The target is a histidine kinase from Litorimonas, possibly just one domain of it.

Target sequence: MSLRSVIRQNPNPLPVALPHDFLDEVVSKMVETGRNAVIVMESGTILRGIITDHDIIRAVHKTQSLGRSIESSKASDWMSHNVVTCDVSAKLNEVLKLMGRHKIRHIVAMDAGKPTAIISIRDILSKMHEQDELEVKVLRDLARSARVADVA

Starting binder sequence: MSKKEAKKLILKLLPRAIKDYSEFIKEFKKSPSSDDDDDDDLQEQYDQYKEQKEFIKKVLEDLRKS

Modelled complex:
């Protein structure tokens, strides 16, 4: 079972921001789409980074400690440059292993060299559970290998 | 957007994140009597998610006061 099957279930698979977009606009995209991550693209083709809900929370915490607010921060100020990508043909088990090794909860799915979706560990686990291939124990074991998602 | 508008959106996002961590905690919850090696890793994951949930709650509380 491949990453492509997970993408087909998502009506809003790839929220995008520009590096100069304000962080409050990025938050607006997350709220409106229901997605917990946004990629940062330059010139429509250059993947510069990724911003997750956890990055937003860290930004709010930091700016509060400085007596500031996030609305003047830019996407490029808070994005993670460590963007892990995977081809849409990749097997879900291999994607979970990749996420565990990189200690991430989100990856960018690539189709013919283009970003096509942001996929969370929850998206993958939900798909695998739906297909009756995994017991609760197996899902727990896979999620354990990816537990460093809190680093984001 | 304005500072007030941005705060309103963030106040929608943080409870959603707290809910996600609550669901992850339920997924990884362990029996107190378990002593399997897998159980130690599950306990560590459980503790990390609880810690992150509490952090987000603190940020939310502080934001509401500001």
């Amino acid at each position: 079972m491949s990453l492509r099957s997970v993408i087909r279930q998502n009506p809003n698979p790839l929220p995008v921001a520009l590096p100069h977009d304000f962080l409050d606009e990025v938050v607006s995209k997350m709220v409106e789409t229901g997605r917990n991550a946004v990629i940062v693209m330059e010139s429509g083709t250059i993947l510069r980074g990724i911003i997750t809900d956890h990055d937003i929370i860290r930004a709010v915490h930091k700016t509060q400690s400085l007596g500031r607010s996030i609305e003047s921060s830019k996407a490029s100020d808070w994005m993670s440059h460590n963007v892990v990508t995977c081809d849409v043909s990749a097997k879900l088990n291999e994607v979970l292993k990749l996420m565990g090794r990189h200690k991430i909860r989100h990856i960018v799915a690539m189709d013919a060299g283009k970003p096509t979706a942001i996929i969370s560990i929850r998206d993958i686990l939900s798909k695998m559970h739906e297909q009756d291939e995994l017991e609760v124990k197996v899902l727990r074991d896979l999620a354990r290998s990816a537990r460093v998602a809190d680093v984001a | 957007m304005s500072k007030k508008e941005a705060k309103k959106l963030i106040l929608k996002l943080l409870p959603r994140a707290i809910k996600d961590y609550s669901e992850f905690i339920k997924e990884f919850k362990k029996s107190p009597s378990s002593d399997d090696d897998d159980d130690d890793d599950l306990q560590e994951q459980y503790d990390q998610y609880k810690e992150q949930k509490e952090f987000i709650k603190k940020v939310l509380e502080d934001l509401r006061k500001s």

None of these binders was made or tested, so every structure and outcome here is a prediction.

## Design 1

We began with Phe24Glu/Gln48Met in the binder. Phe24, in its first helix, only grazed target Arg105 and Arg122, and Gln48, in its second, hardly reached target Asp150.

Computed against the starting design, the outcome was positive for binding, and both replacements were carried forward. The binder shifted: Glu24 formed a salt bridge with target Arg105, Met48 met target Lys103, and binder Glu27 and Lys30 reached target His129, although hydrogen bonds elsewhere were lost. An acid plausibly suited this arginine-rich patch, but the two replacements shared the credit.

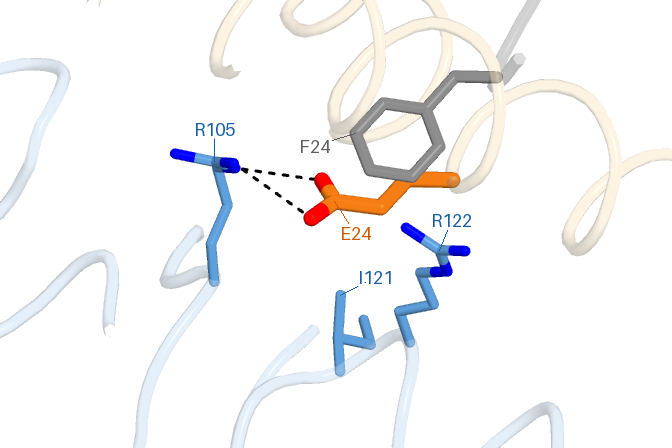
Phe24Glu near target Arg105, Ile121 and Arg122, with the old side chain gray, the new one orange and target residues blue. Dashes in these pictures mark polar contacts in a single prediction; a bond that most other predictions lack is treated as absent in the text.

## Design 2

Next came Leu13Val/Glu23Thr/Phe28His, all in the first helix. Leu13 had rested against target Met30 and Ile56, Glu23 against target Arg122, and Phe28 against target Ile121.

For this variant, predicted affinity fell far below the best design so far. No reliable placement of the binder emerged. Shortening the leucine and making position 28 more polar may have cost hydrophobic contact, though neither was tried alone.

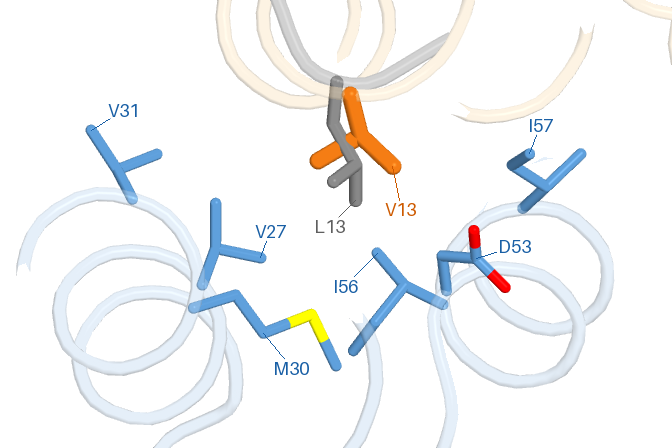
Leu13Val near target Met30 and Ile56.

## Design 3

Leu13Ala/Tyr21Thr/Glu27Ala changed the same helix. Leu13 touched target Met30 and Ile56, while Tyr21 and Glu27 hydrogen-bonded to target Arg105 and His129, respectively.

The combination was predicted to strongly disfavor complex formation, and the binder's position became uncertain. Every new side chain was smaller, so the helix probably gave up packing and hydrogen bonds together.

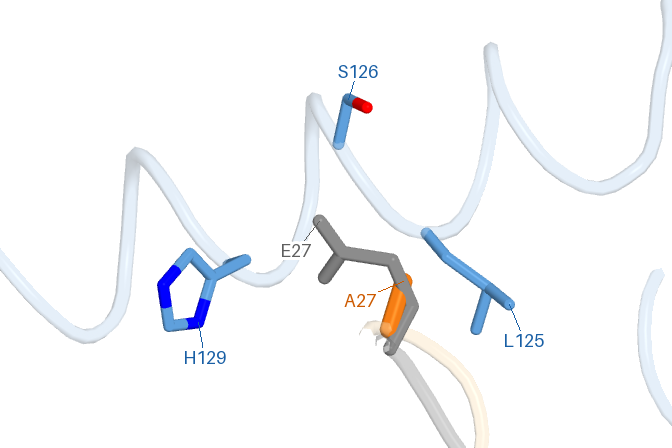
Glu27Ala near target Leu125, Ser126 and His129.

## Design 4

Glu27Lys/Val59Phe involved both helices. Glu27 lay against target Leu125 and hydrogen-bonded to target His129, while Val59 nestled among target Ile57, Val60 and His61.

Computed against the best design so far, the outcome was strongly negative for binding. There was no trustworthy complex to inspect. The reversed charge, a ring too bulky for the valine's space, or both could have been responsible.

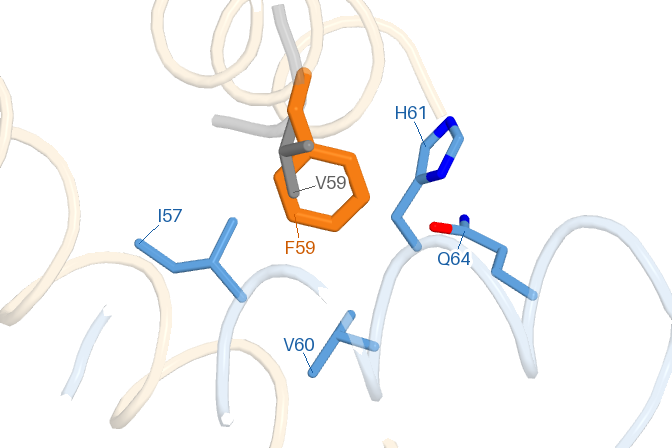
Val59Phe near target Ile57, Val60 and His61.

## Design 5

Gln45Leu was a single replacement in the second helix, where the glutamine had hydrogen-bonded to the backbone of target Ile104.

For this variant, predicted affinity rose, and it became the best design so far. Leu45 gave up that bond and leaned against target Lys103. Much of a lysine side chain is hydrocarbon, so nonpolar contact, perhaps helped by leucine's preference for helices, apparently outweighed the loss.

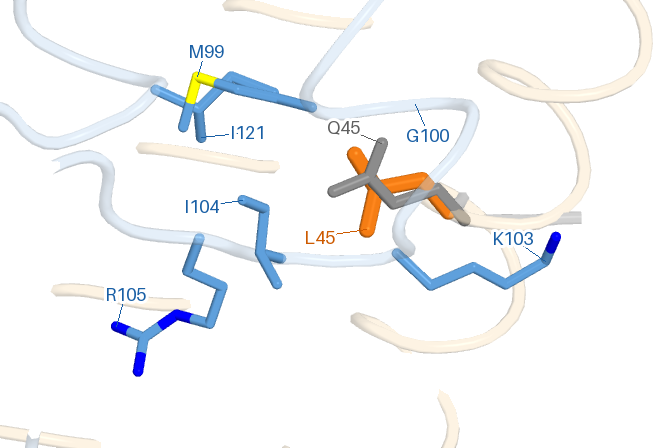
Gln45Leu near target Lys103 and Ile104.

## Design 6

Ser31Val lay in the loop between the helices, where the serine hydrogen-bonded to target His129.

The replacement likely left complex formation about unchanged, and it was not kept. Val31 touched target Leu125, but binder Phe28 lost its own contact with that leucine. The gain and the losses may simply have cancelled.

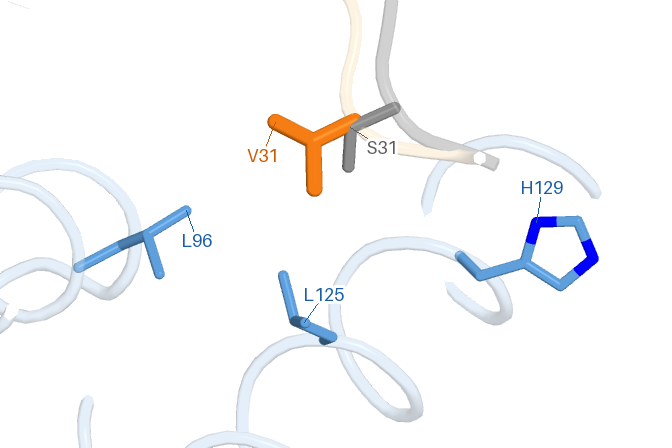
Ser31Val near target Leu125 and His129.

## Design 7

Glu23Lys reversed a charge in the first helix, where the glutamate formed a salt bridge with target Arg122.

Computed against the best design so far, the outcome was essentially flat for binding, and Glu23 stayed. Lys23 still lay along the arginine, now with like charges close together. This salt bridge apparently contributed little, as can happen when water competes for the charges.

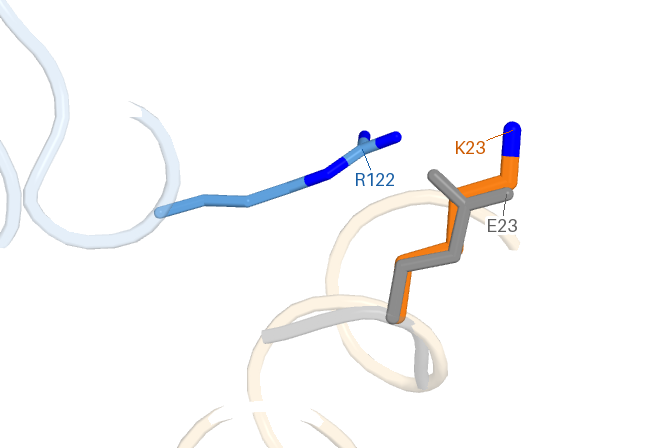
Glu23Lys beside target Arg122.

## Design 8

Leu9Ile exchanged one isomer for another early in the first helix, where the leucine sat against target Ser28 and Val31.

For this variant, predicted affinity dropped sharply, and the binder could no longer be placed with confidence. Since the replacement came alone, position 9 was the sensitive spot. Isoleucine is just as hydrophobic but branches nearer the backbone, which suggested that shape mattered.

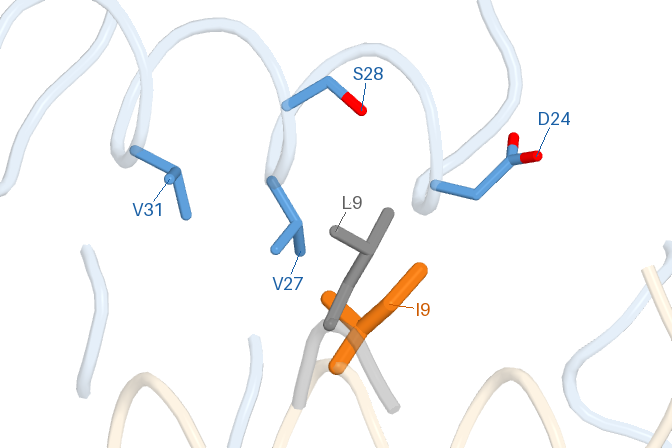
Leu9Ile near target Ser28 and Val31.

## Design 9

Glu24Tyr/Glu27Thr replaced two acids in the first helix. Glu24 paired with target Arg105, and Glu27 hydrogen-bonded to target Ser126 and His129.

Together they likely disfavored complex formation. Tyr24 lay against target Arg105, Ile121 and Arg122 without a salt bridge, and Thr27 retained only target Leu125. Binder Ala17, Glu23 and Lys30 also lost contacts. Packing apparently could not make up for the missing polar interactions.

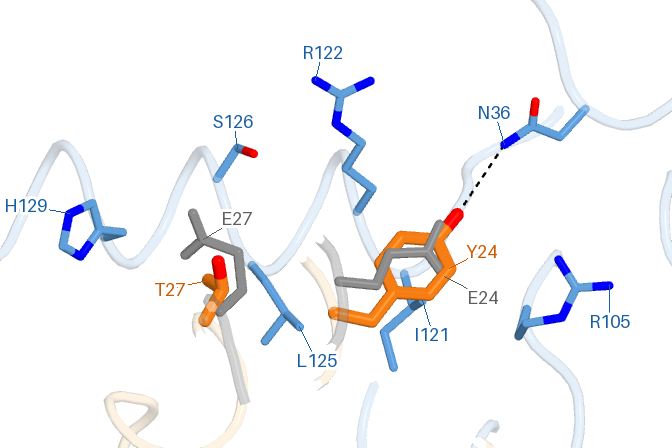
Glu24Tyr/Glu27Thr near target Arg105, Arg122, Leu125 and His129.

## Design 10

Then came Lys3Tyr/Leu45Ile/Met48Phe. Lys3, at the start of the first helix, touched target Ser69, while Leu45 and Met48 in the second both met target Lys103.

The computed outcome was strongly negative for binding relative to the best design so far, with no dependable binding arrangement. Early branching at 45 or a rigid ring at 48 may have fitted poorly, but Tyr3 could not be ruled out.

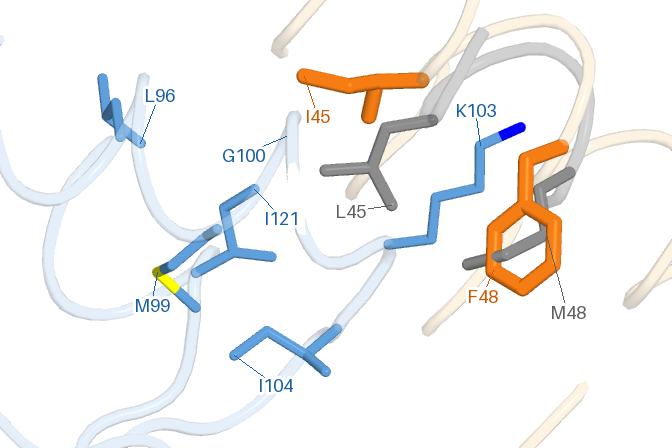
Leu45Ile/Met48Phe near target Gly100, Lys103 and Ile104.

## Design 11

Lys3Ala/Leu9Ala/Ile10Phe reworked the start of the first helix. Lys3 touched target Ser69, Leu9 target Ser28 and Val31, and Ile10 target Val60 and Ile70.

For this variant, predicted affinity fell steeply. Phe10 additionally reached target Val27 and Ile56, and Ala3 made a backbone hydrogen bond with target Glu71. Ala9, however, only brushed target Val27, and binder Met1 and Lys12 lost contacts. This fitted a need for leucine's shape at 9, without isolating it.

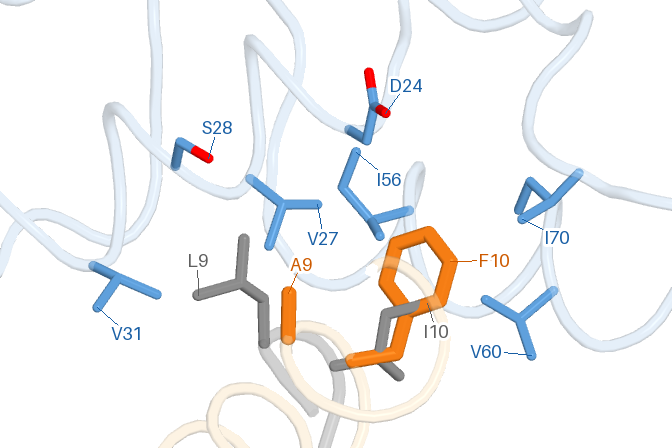
Leu9Ala/Ile10Phe near target Val27, Val31, Val60 and Ile70.

## Design 12

Arg16Tyr/Glu23Asp/Met48Leu spanned both helices. Arg16 hydrogen-bonded to the backbone of target Met30 and Arg35, Glu23 paired with target Arg122, and Met48 touched target Lys103.

The set was predicted to strongly disfavor complex formation, and no convincing complex appeared. Position 23 had tolerated lysine, so Arg16 was a reasonable suspect: tyrosine cannot match arginine's array of hydrogen-bond donors. The other replacements may also have contributed.

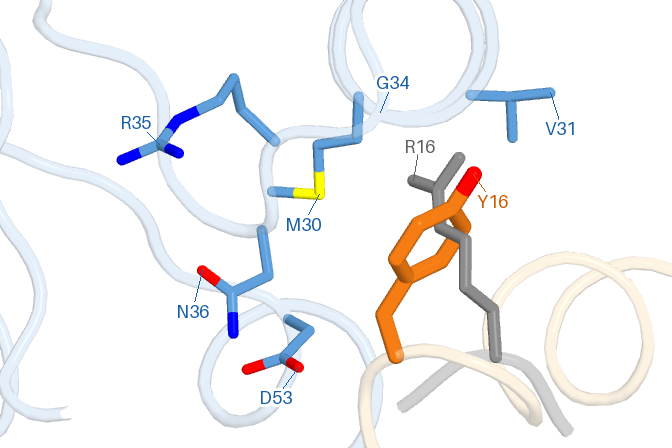
Arg16Tyr near target Met30, Gly34 and Arg35.

## Design 13

Asp38Gln neutralized an acid in the connecting loop that had formed a salt bridge with target Lys97.

Computed against the best design so far, the outcome was about flat for binding, and Asp38 remained. Gln38 still touched the lysine, so the charge pairing seemed dispensable.

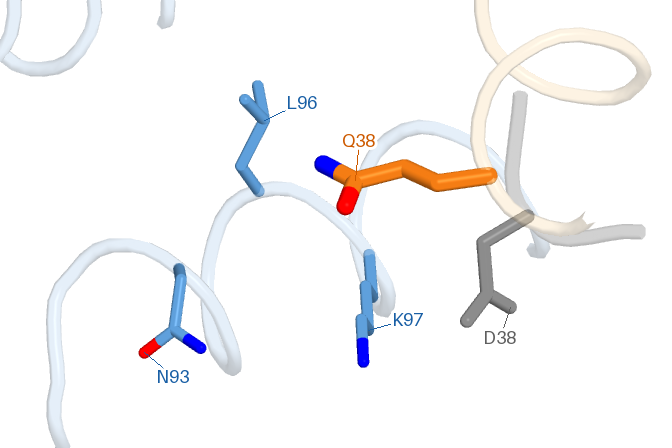
Asp38Gln beside target Lys97.

## Design 14

Met1Pro/Lys12Glu/Glu24Gln altered the amino terminus and first helix. Met1 made a backbone hydrogen bond with target Asp24, Lys12 touched target Val31, and Glu24 paired with target Arg105.

For this variant, predicted affinity fell substantially. Pro1 lost the hydrogen bond, Glu12 still touched target Val31, and Gln24 traded its salt bridge for a hydrogen bond to the backbone of target Arg122. Binder Leu9 also slipped off target Val31. These losses probably outweighed the new contacts made by binder Ile10 and Leu45.

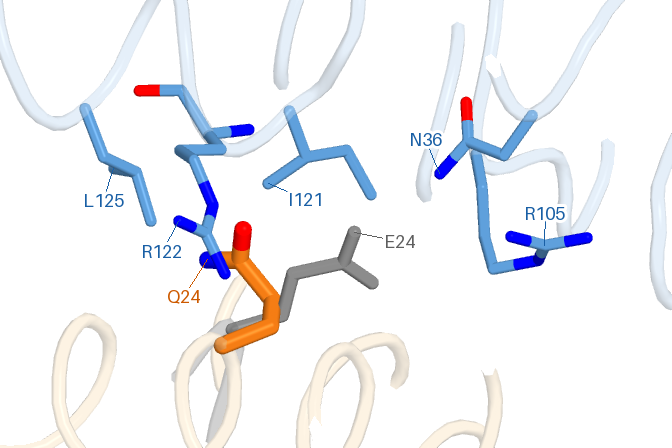
Glu24Gln near target Arg105 and Arg122.

## Design 15

Tyr49Leu/Gln52Arg/Ile56Ala ran along the second helix. Tyr49 lay against target Arg105 and Ile121, Gln52 against target His54, and Ile56 against target Ile57.

The combination likely favored complex formation, and it became the best design so far. Leu49 kept target Arg105, Ala56 kept target Ile57, and Arg52 added a hydrogen bond to the backbone of target Lys103. Binder Asp41 gained a salt bridge with target Arg101, while Leu45 moved from target Lys103 to Met99 and Gly100. Smaller side chains may have let the helix settle better, though no replacement was isolated.

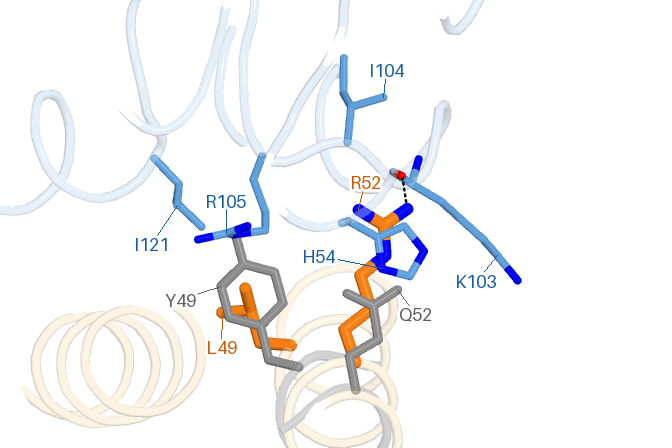
Tyr49Leu/Gln52Arg near target His54, Lys103 and Arg105.

## Design 16

Glu44Ala/Arg52Gln also lay in the second helix. Glu44 only skimmed target Gly100 and Lys103, while Arg52 touched target His54 and hydrogen-bonded to the backbone of target Lys103.

Computed against the best design so far, the outcome was roughly flat for binding, and the pair was not kept. Ala44 remained marginal, and Gln52 held target His54 without the hydrogen bond. Unless the effects cancelled, Arg52 probably explained little of the previous gain.

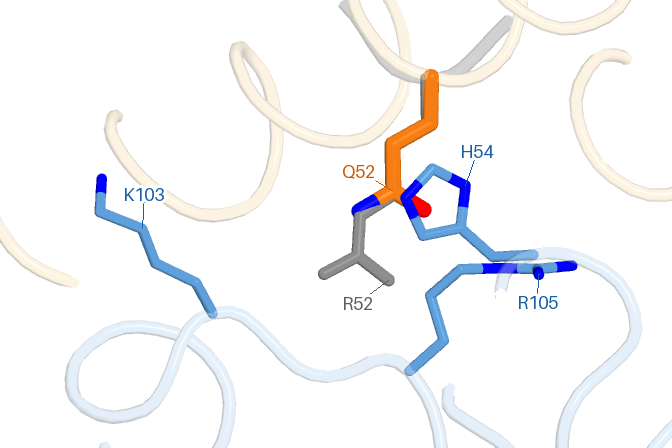
Arg52Gln near target His54 and Lys103.

## What the predictions favor

The best overall was design 15, carrying Phe24Glu/Gln45Leu/Gln48Met/Tyr49Leu/Gln52Arg/Ile56Ala. It had a confidently modelled interface and far better predicted binding than the start.

Its sequence: MSKKEAKKLILKLLPRAIKDYSEEIKEFKKSPSSDDDDDDDLQELYDMLKERKEFAKKVLEDLRKS

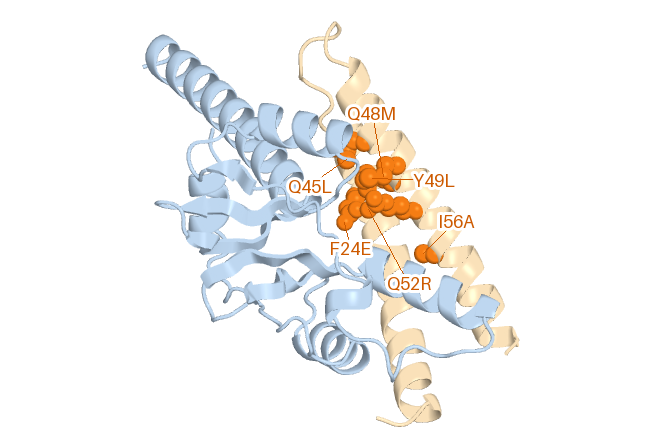
The final complex, with the target pale blue, the binder pale orange and side chains that differ from the start as orange spheres.

On the binder's first helix, the predictions favored leucine at 9 against target Ser28 and Val31, with Ile10 and Leu13 covering the neighboring hydrophobic surface. They also favored Arg16 donating hydrogen bonds to the target backbone, Tyr21 and Glu24 meeting target Arg105, and Glu27 beside target Leu125, although apart from Leu9 these were only changed in combinations.

On the second helix, the clearest preference was leucine at 45, which ended up against target Met99, Gly100 and Ile121. The best design also placed flexible, nonpolar Met48 and Leu49 along target Arg105, and Phe55 with small Ala56 and Val59 around target Ile57. Binder positions 23, 31, 38, 44 and 52 tolerated some change, so not every salt bridge or hydrogen bond needed preserving.

Above all, the predictions argued against isoleucine at 9. More tentatively, they argued against shrinking Leu13, removing the acids at 24 and 27, and putting aromatic rings at 10, 16, 48 or 59.